# Mutating an antibody Fv against a Halobacteriales cytidine deaminase

Target, cytidine deaminase from Halobacteriales: MDDADLLAAAREATANAHVPYSEYQVGAALETADGTVFTGCNIENANYSNSLHAEEVAIAEAVKNGHDEFAQVAVTSSERDGVLPCGMCRQTFTEFCDDDFRVLCDEDDDPAEYRLGDLLPDAITAETLGR

Starting Fv, with VH and VL each numbered sequentially: VH: EVQLQESGPSLVKPSQTLSLTCSVTGDSEGRSRRSWIRKFPGNKLEYMGYINPGGRQHYHPSLKSRISITRDTSKNQHYLQLSSVTTEDTATYYCANRNLSYWGEGTLVTVSA VL: DIVLTQSPATLSVTPGDSVSLSCRASQSVYLNLHWYQQKSHESPRLLIKYASTLESGIPSRFSGSGSGTDFTLSINSVETEDFGMYFCQQSYSISRTFGGGTKLEIK

Here is the predicted structure of the unmutated complex.
Amino acid sequence: MDDADLLAAAREATANAHVPYSEYQVGAALETADGTVFTGCNIENANYSNSLHAEEVAIAEAVKNGHDEFAQVAVTSSERDGVLPCGMCRQTFTEFCDDDFRVLCDEDDDPAEYRLGDLLPDAITAETLGR
Amino acid sequence: EVQLQESGPSLVKPSQTLSLTCSVTGDSEGRSRRSWIRKFPGNKLEYMGYINPGGRQHYHPSLKSRISITRDTSKNQHYLQLSSVTTEDTATYYCANRNLSYWGEGTLVTVSA
Amino acid sequence: DIVLTQSPATLSVTPGDSVSLSCRASQSVYLNLHWYQQKSHESPRLLIKYASTLESGIPSRFSGSGSGTDFTLSINSVETEDFGMYFCQQSYSISRTFGGGTKLEIK
Repeated sequence: MDDADLLAAAREATANAHVPYSEYQVGAALETADGTVFTGCNIENANYSNSLHAEEVAIAEAVKNGHDEFAQVAVTSSERDGVLPCGMCRQTFTEFCDDDFRVLCDEDDDPAEYRLGDLLPDAITAETLGR
Repeated sequence: EVQLQESGPSLVKPSQTLSLTCSVTGDSEGRSRRSWIRKFPGNKLEYMGYINPGGRQHYHPSLKSRISITRDTSKNQHYLQLSSVTTEDTATYYCANRNLSYWGEGTLVTVSA
Repeated sequence: DIVLTQSPATLSVTPGDSVSLSCRASQSVYLNLHWYQQKSHESPRLLIKYASTLESGIPSRFSGSGSGTDFTLSINSVETEDFGMYFCQQSYSISRTFGGGTKLEIK
């Protein structure tokens, strides 16, 4: 799926977000290594630190359906503010992805691309722990 | 751009191992998944499994005890081995790229005494 | 396994007719449904990816629609080169599956 279509899928996913406290909708679209697309949206609760993130909802669905290799994720918010995966979401991606995993976001009307290795250069990984 | 070609025997006896080679040309995708699919008489298609660039495999659960997919990156080839074949394994065998956008020409393998 | 049910099994038409082929999934696959054509003595050819995205080089008379469980492949003004088998394929599960196919044949 090209970058614009993947970002559009992430934007569509924001519509189902459960965000009664912040009203900040986040959507994610995750593409597997073989091109399969899963989406997610955030689910808040009154204890914000325990809210479920859009990216983790998408990866949970993918893993539930047998996918464990990923190529890229698009993340967007209702504010289109260039939102990126949080530190915990970045760490979750290192369980399945290498440094070349693409992270797409939209800042204003301009898409931006990052590599996982640039966002989390010294992450603790299964490889690090298994040495 | 990518071209795939299956090769191997067209006739295999029951209880033997079916072995096929997929050769890939026109290739910048040496780091992508490689798949095997088969088409039975009666037009039923079955996804058999894949091997990823790192050598990790995934197999259809019904084949898991009999199938092996391997690759040789230096030759840009991947291989299918299916052990203990029966006449029910008679099919046209295809190799394909990671998202099944490019397929080989297919090779008919008949399992017959 | 996710079962894909294609209907009709056979569709007999005259060149110039417009047709629709159905694929129904046993559970939601979101947009992860792809359409293939297989003519006699040829390998499968990808026509439509992600339910509605036309693959490069495929004539614009082909189109796809649907999401979730119900998908349609449409051919506007069938040409003689279009006769053959049509398969849907889902990638939502890592264990990819194909529909049983629809045979498009000349009336």

All structures and outcomes were computed rather than measured, with each effect judged by comparing predicted interfaces.

## 1. VL Y50R

With Y50R in CDR-L2, the modelled interface deteriorated sharply. VL Tyr50 had rested against the target's Met1, Gly35 and Val37 and hydrogen-bonded to the backbone of Met1 and Gly35. The variant could not be placed reliably, so its contacts were unknown, but a flexible, charged arginine probably covered this patch less well than an aromatic ring. The starting design remained the incumbent, the best so far.

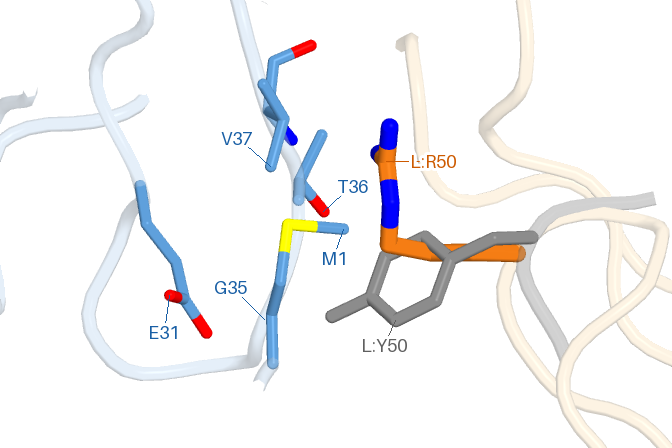
VL Y50R, with the old side chain in gray, the new one in orange, and target Met1, Glu31, Gly35, Thr36 and Val37 in blue. Here and below, any dashes link polar atoms that lie close in one sampled model; the text goes by what most predictions agree on, which may be fewer bonds.

## 2. VL Y92S

Predicted affinity fell steeply with Y92S in CDR-L3, and the mutation was dropped. VL Tyr92 had spanned a strand and a helix of the target, lying against Phe38, Glu61 and Asn65 and hydrogen-bonding to the latter two, while its backbone bonded to His67. No dependable complex emerged for serine, which was presumably too short to bridge these surfaces.

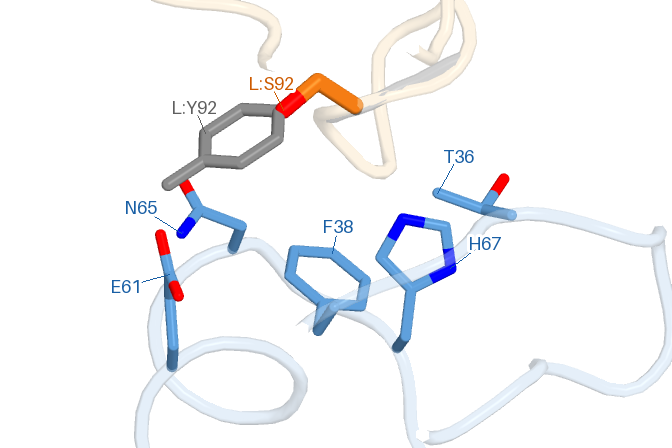
VL Y92S, overlaid on the incumbent's pose, near target Phe38, Glu61, Asn65 and His67.

## 3. VL S91Y, Y92F and S93D

Together, S91Y, Y92F and S93D in CDR-L3 were predicted to be very harmful. VL Ser91 had hydrogen-bonded to target Thr36 and, through its backbone, to Thr36 and His67, whereas VL Ser93 had only grazed Asn65 and His67. The variant's placement was uncertain. Crowding at position 91, loss of the hydroxyl at 92 or a new negative charge near an acidic target could each have contributed. None of the mutations was kept.

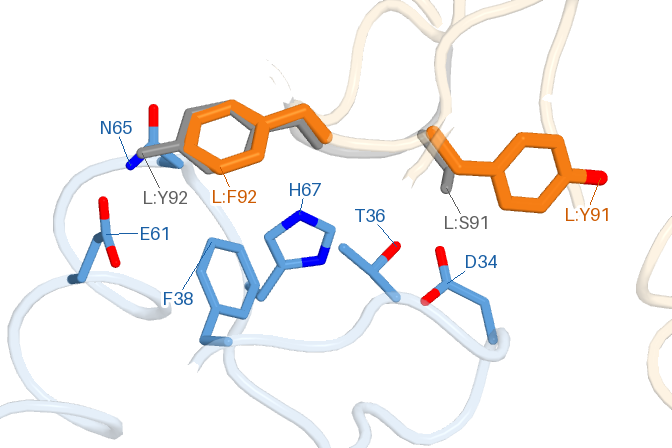
VL Y92F and S91Y among target Asp34, Thr36, Phe38, Glu61, Asn65 and His67.

## 4. VH R56I

R56I in CDR-H2 was expected to hurt badly, so the incumbent stood. VH Arg56 had formed a salt bridge with Asp68 in a target loop. Isoleucine cannot pair with a carboxylate, which suggested that the positive charge mattered, although the prediction gave no trustworthy arrangement to inspect.

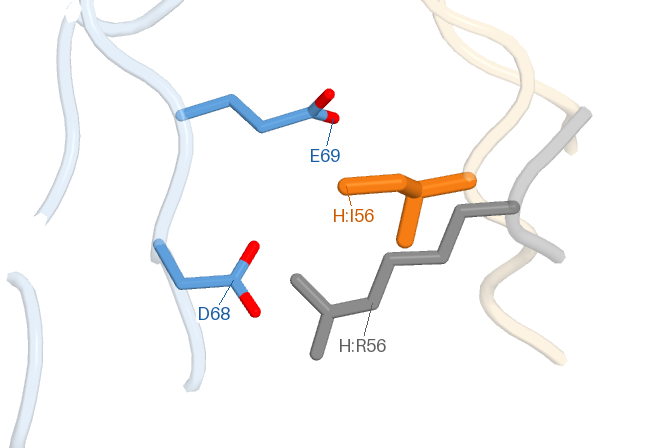
VH R56I, superimposed on the incumbent's pose, beside target Asp68 and Glu69.

## 5. VL N32E, S91G and I94L

Combining N32E in CDR-L1 with S91G and I94L in CDR-L3 made the modelled interface much worse, and the variant was discarded. VL Asn32 had hydrogen-bonded to the backbone of target Val37, VL Ser91 had bonded to Thr36, and VL Ile94 had leaned on Gly66 and His67. The mutations exchanged an amide for an acid, removed a hydroxyl and moved a hydrophobic branch. Without a credible pose, their effects could not be separated.

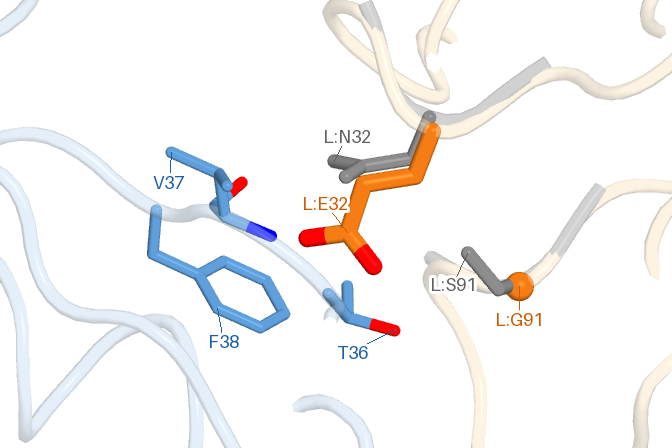
VL N32E and S91G, laid onto the incumbent's pose, with target Thr36, Val37 and Phe38.

## 6. VH R56Y with VL Y50W and R96H

A large drop in predicted affinity followed VH R56Y with VL Y50W and R96H, leaving the incumbent unchanged. VL Arg96, in CDR-L3, had held target Asp34 through a salt bridge and a hydrogen bond to its backbone. Histidine is mostly neutral and tyrosine uncharged, so the pairings with Asp34 and Asp68 were probably both compromised. Tryptophan also brought a larger ring to the position facing target Met1 and Val37, but the unresolved complex could not show whether it fitted.

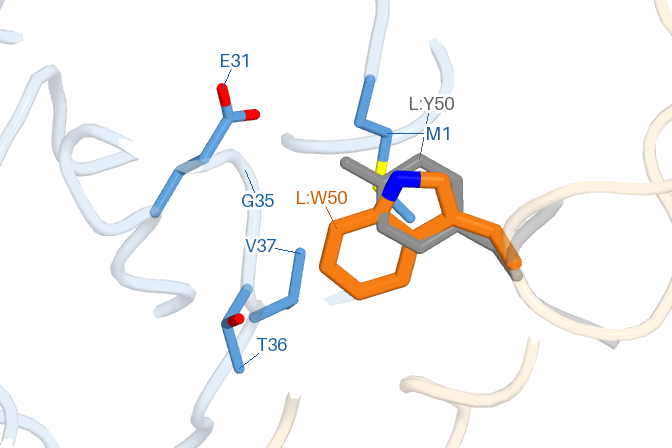
VL Y50W, overlaid on the incumbent's pose, near target Met1, Gly35 and Val37.

## 7. VH Y50K and R56S with VL S93Y

The variant carrying VH Y50K and R56S with VL S93Y was predicted to be highly harmful and was set aside. VH Tyr50, in CDR-H2, had only brushed target Glu69, and VL Ser93 had been similarly peripheral. Losing the salt bridge from VH Arg56 to target Asp68 was a plausible cause, as with R56I, but no reliable geometry was available to clear the other mutations.

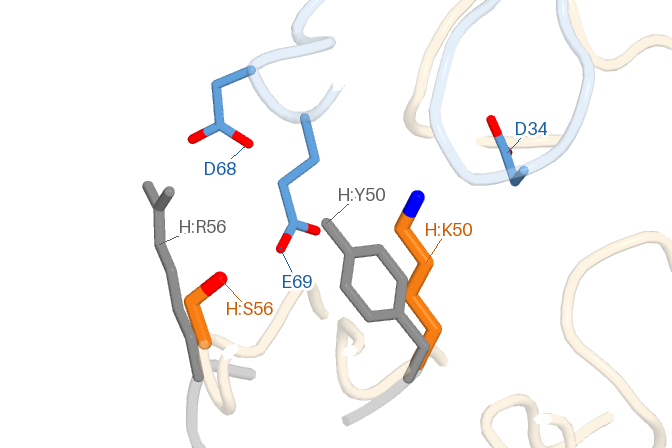
VH R56S and Y50K, placed on the incumbent's pose, with target Asp34, Asp68 and Glu69.

## 8. VL N32I

On its own, N32I caused the modelled interface to deteriorate severely, and it was not retained. VL Asn32 had sat against Thr36 and Val37 on a target strand and hydrogen-bonded to the Val37 backbone. The new contacts could not be established, but isoleucine has no polar side-chain group and may have left that backbone without a partner.

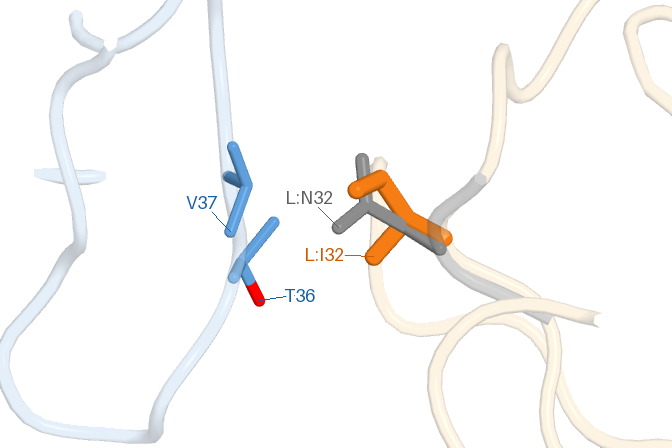
VL N32I, superimposed on the incumbent's pose, against target Thr36 and Val37.

## 9. VH R98S with VL S93D

Pairing R98S in CDR-H3 with VL S93D was expected to hurt greatly, and neither was adopted. VH Arg98 had made only glancing contact with target Ala33 and Asp34, as had VL Ser93 with Asn65 and His67. These contacts did not explain the loss, and the variant had no convincing pose. One possibility was electrostatic: both mutations made the binder more negative opposite an acidic surface.

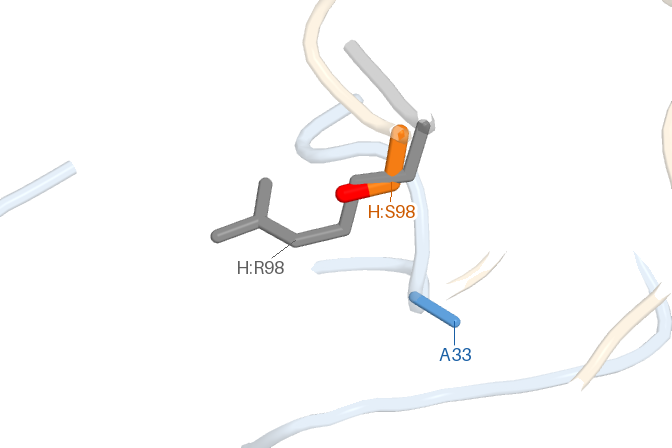
VH R98S beside target Ala33.

## 10. VL Q27F, S93Y and I94N

Predicted affinity fell far below the incumbent's with Q27F in CDR-L1 plus S93Y and I94N in CDR-L3. VL Gln27 and Ser93 had scarcely reached target Asn65. VL Ile94 had been more engaged, sharing a backbone-to-backbone hydrogen bond with Asn65 and nestling against Gly66 and His67. That made I94N a suspect, although this variant, which could not be positioned with confidence, did not isolate it. All three were dropped.

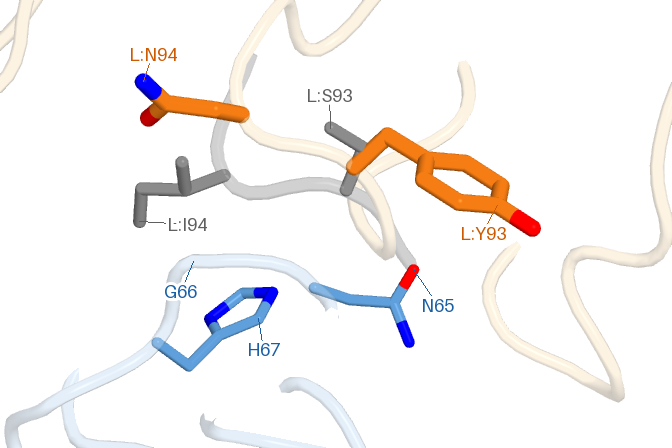
VL I94N and S93Y, laid onto the incumbent's pose, near target Asn65, Gly66 and His67.

## 11. VL I94L

I94L alone was predicted to be strongly harmful, so VL Ile94 stayed. Leucine matches isoleucine in size and is similarly hydrophobic, but it branches one carbon farther from the backbone. The fit against target Gly66 and His67, or the backbone geometry needed to bond with Asn65, may have depended on that shape. The variant's structure was too uncertain to confirm either idea.

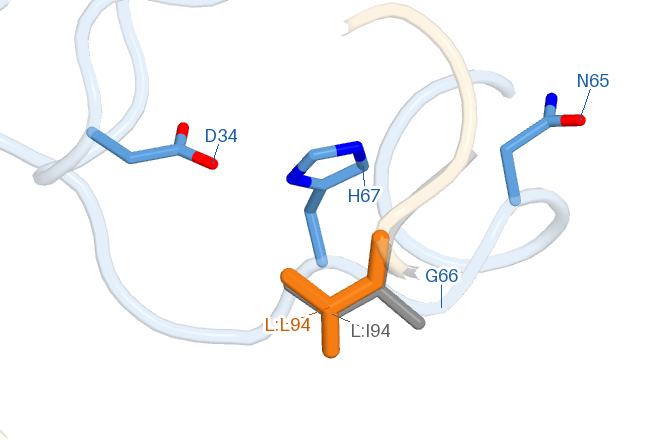
VL I94L with target Asp34, Asn65, Gly66 and His67.

## 12. VL I94N

The modelled interface deteriorated markedly with I94N alone, and the incumbent was kept. No well-defined complex resulted, but a polar amide was probably a poor substitute for the hydrocarbon that had lain on target Gly66 and His67. Taken with I94L, this suggested a need for isoleucine's particular shape, beyond hydrophobicity.

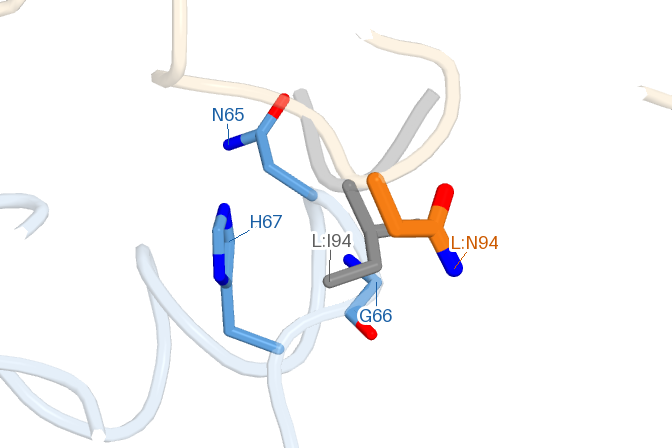
VL I94N, overlaid on the incumbent's pose, beside target Asn65, Gly66 and His67.

## 13. VH R56K

With R56K, predicted affinity rose, and this variant became the incumbent. VH Lys56 formed a salt bridge with target Asp68, just as arginine had. Every variant with an uncharged residue here (isoleucine alone, tyrosine or serine in combination) had fared far worse, supporting the inference that the position needed a positive charge. The contacts did not reveal why lysine outperformed arginine.

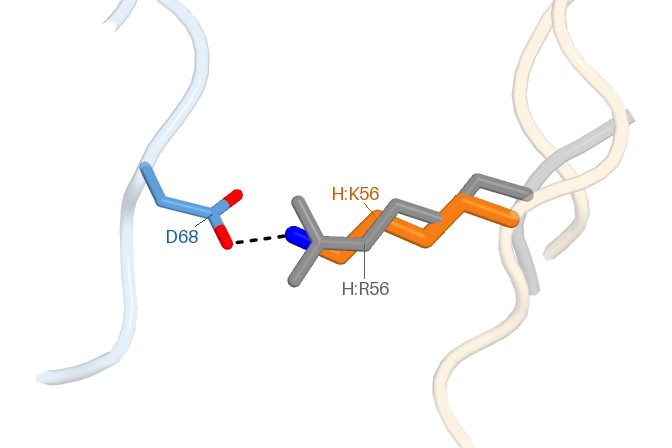
VH R56K next to target Asp68.

## 14. VL Y30T and R96K

Adding Y30T in CDR-L1 and R96K in CDR-L3 was predicted to be helpful, and both joined VH R56K in the incumbent. VL Tyr30 had covered target Val37 and Thr39, whereas the smaller threonine only skimmed Val37 and Glu61. VL Lys96 kept the salt bridge to target Asp34 and settled against that residue, giving up arginine's hydrogen bond to its backbone.

Elsewhere, VH Arg98 gained a salt bridge with target Glu31. A small shift across the interface may therefore have outweighed the lost aromatic contact, but neither mutation could be credited separately.

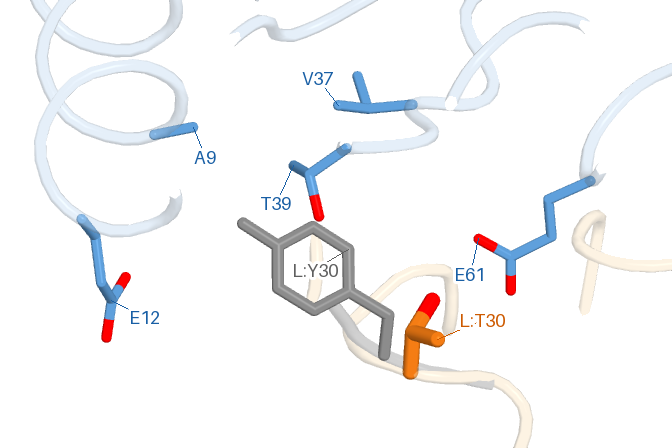
VL Y30T with target Ala9, Glu12, Val37, Thr39 and Glu61.

## 15. VH R33L with VL L31F and S93R

The modelled interface improved with VH R33L plus VL L31F and S93R, and all three were carried forward. In CDR-H1, VH Arg33 had formed salt bridges with target Asp34 and Glu69; leucine instead lay against Ala33 and Asp34. Both acids still had partners, since VL Lys96 paired with Asp34 and VH Tyr50 gained a hydrogen bond to Glu69. This may have made the arginine dispensable.

In CDR-L1, VL Leu31 had lacked any consistent contact, but phenylalanine covered target Val37 and Thr39, the strand surface once occupied by VL Tyr30. VL Arg93 rested on target Asn65, which serine had hardly reached. Added packing was a reasonable explanation for the gain, though each mutation's share remained unknown.

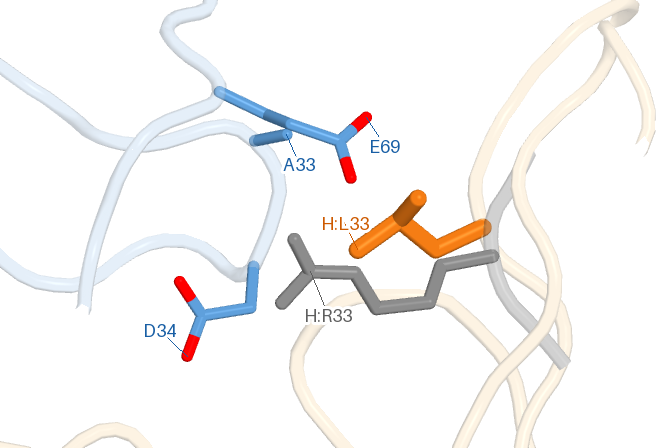
VH R33L near target Ala33, Asp34 and Glu69.

## 16. VL Y50R

On the updated incumbent, Y50R lowered predicted affinity and was not kept. VL Arg50 still touched target Met1 and Val37, but lost tyrosine's contact with Gly35 and the hydrogen bond to its backbone. A backbone hydrogen bond from VL Ile94 to target His67 also disappeared, suggesting that the disturbance spread beyond CDR-L2. Arginine was thus disfavored in both backgrounds, probably because it could not reproduce the placement of tyrosine's ring and hydroxyl.

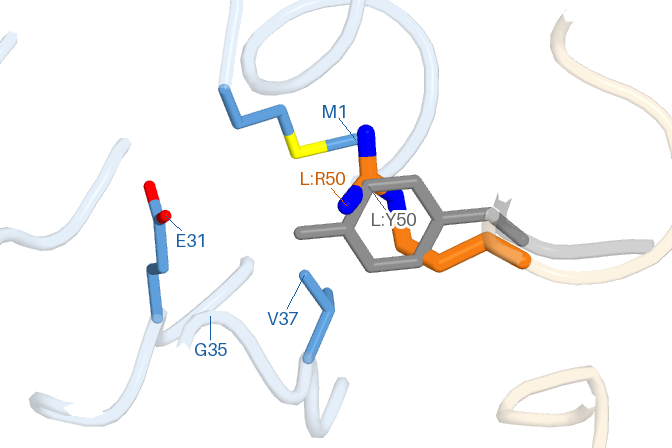
VL Y50R beside target Met1, Glu31, Gly35 and Val37.

## The final design

The best design was variant 15, which carried VH R33L and R56K with VL Y30T, L31F, S93R and R96K. Its interface was modelled with confidence, and its predicted affinity was far above that of the starting Fv.

Final sequences: VH: EVQLQESGPSLVKPSQTLSLTCSVTGDSEGRSLRSWIRKFPGNKLEYMGYINPGGKQHYHPSLKSRISITRDTSKNQHYLQLSSVTTEDTATYYCANRNLSYWGEGTLVTVSA VL: DIVLTQSPATLSVTPGDSVSLSCRASQSVTFNLHWYQQKSHESPRLLIKYASTLESGIPSRFSGSGSGTDFTLSINSVETEDFGMYFCQQSYRISKTFGGGTKLEIK

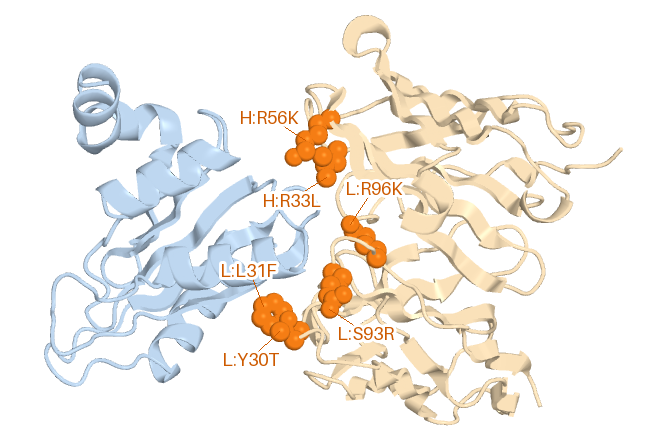
The whole final complex, with the target in pale blue, the binder in pale orange and the side chains that differ from the start as orange spheres.

## What this target wanted from a binder

Along the target's strand and helix, the predictions favored aromatic rings and well-placed hydrogen bonds. VL Tyr50 covered Met1, Gly35 and Val37, and VL Tyr92 linked Phe38 with Glu61 and Asn65. The small polar residues VL Asn32 and Ser91 bonded to the Val37 backbone and Thr36, respectively, while beta-branched VL Ile94 fitted the Gly66 and His67 loop.

Opposite the target's acids, the favored design offered positive charges or hydrogen-bond donors: VH Lys56 for Asp68, VL Lys96 for Asp34, VH Arg98 for Glu31, and VH Tyr50 and Asn52 for Glu69. Packing from VH Leu33, VL Phe31 and VL Arg93 was favored as a group, even at the cost of the VH Arg33 salt bridges.

The predictions argued most directly against isoleucine at VH 56 or VL 32, arginine at VL 50, serine at VL 92, and leucine or asparagine at VL 94. Variants that added acidic residues also fared poorly, though always alongside other mutations. Overall, they favored preserving the central VL contacts, keeping a partner for each acid in the interface, and adding packing where the binder had made little contact.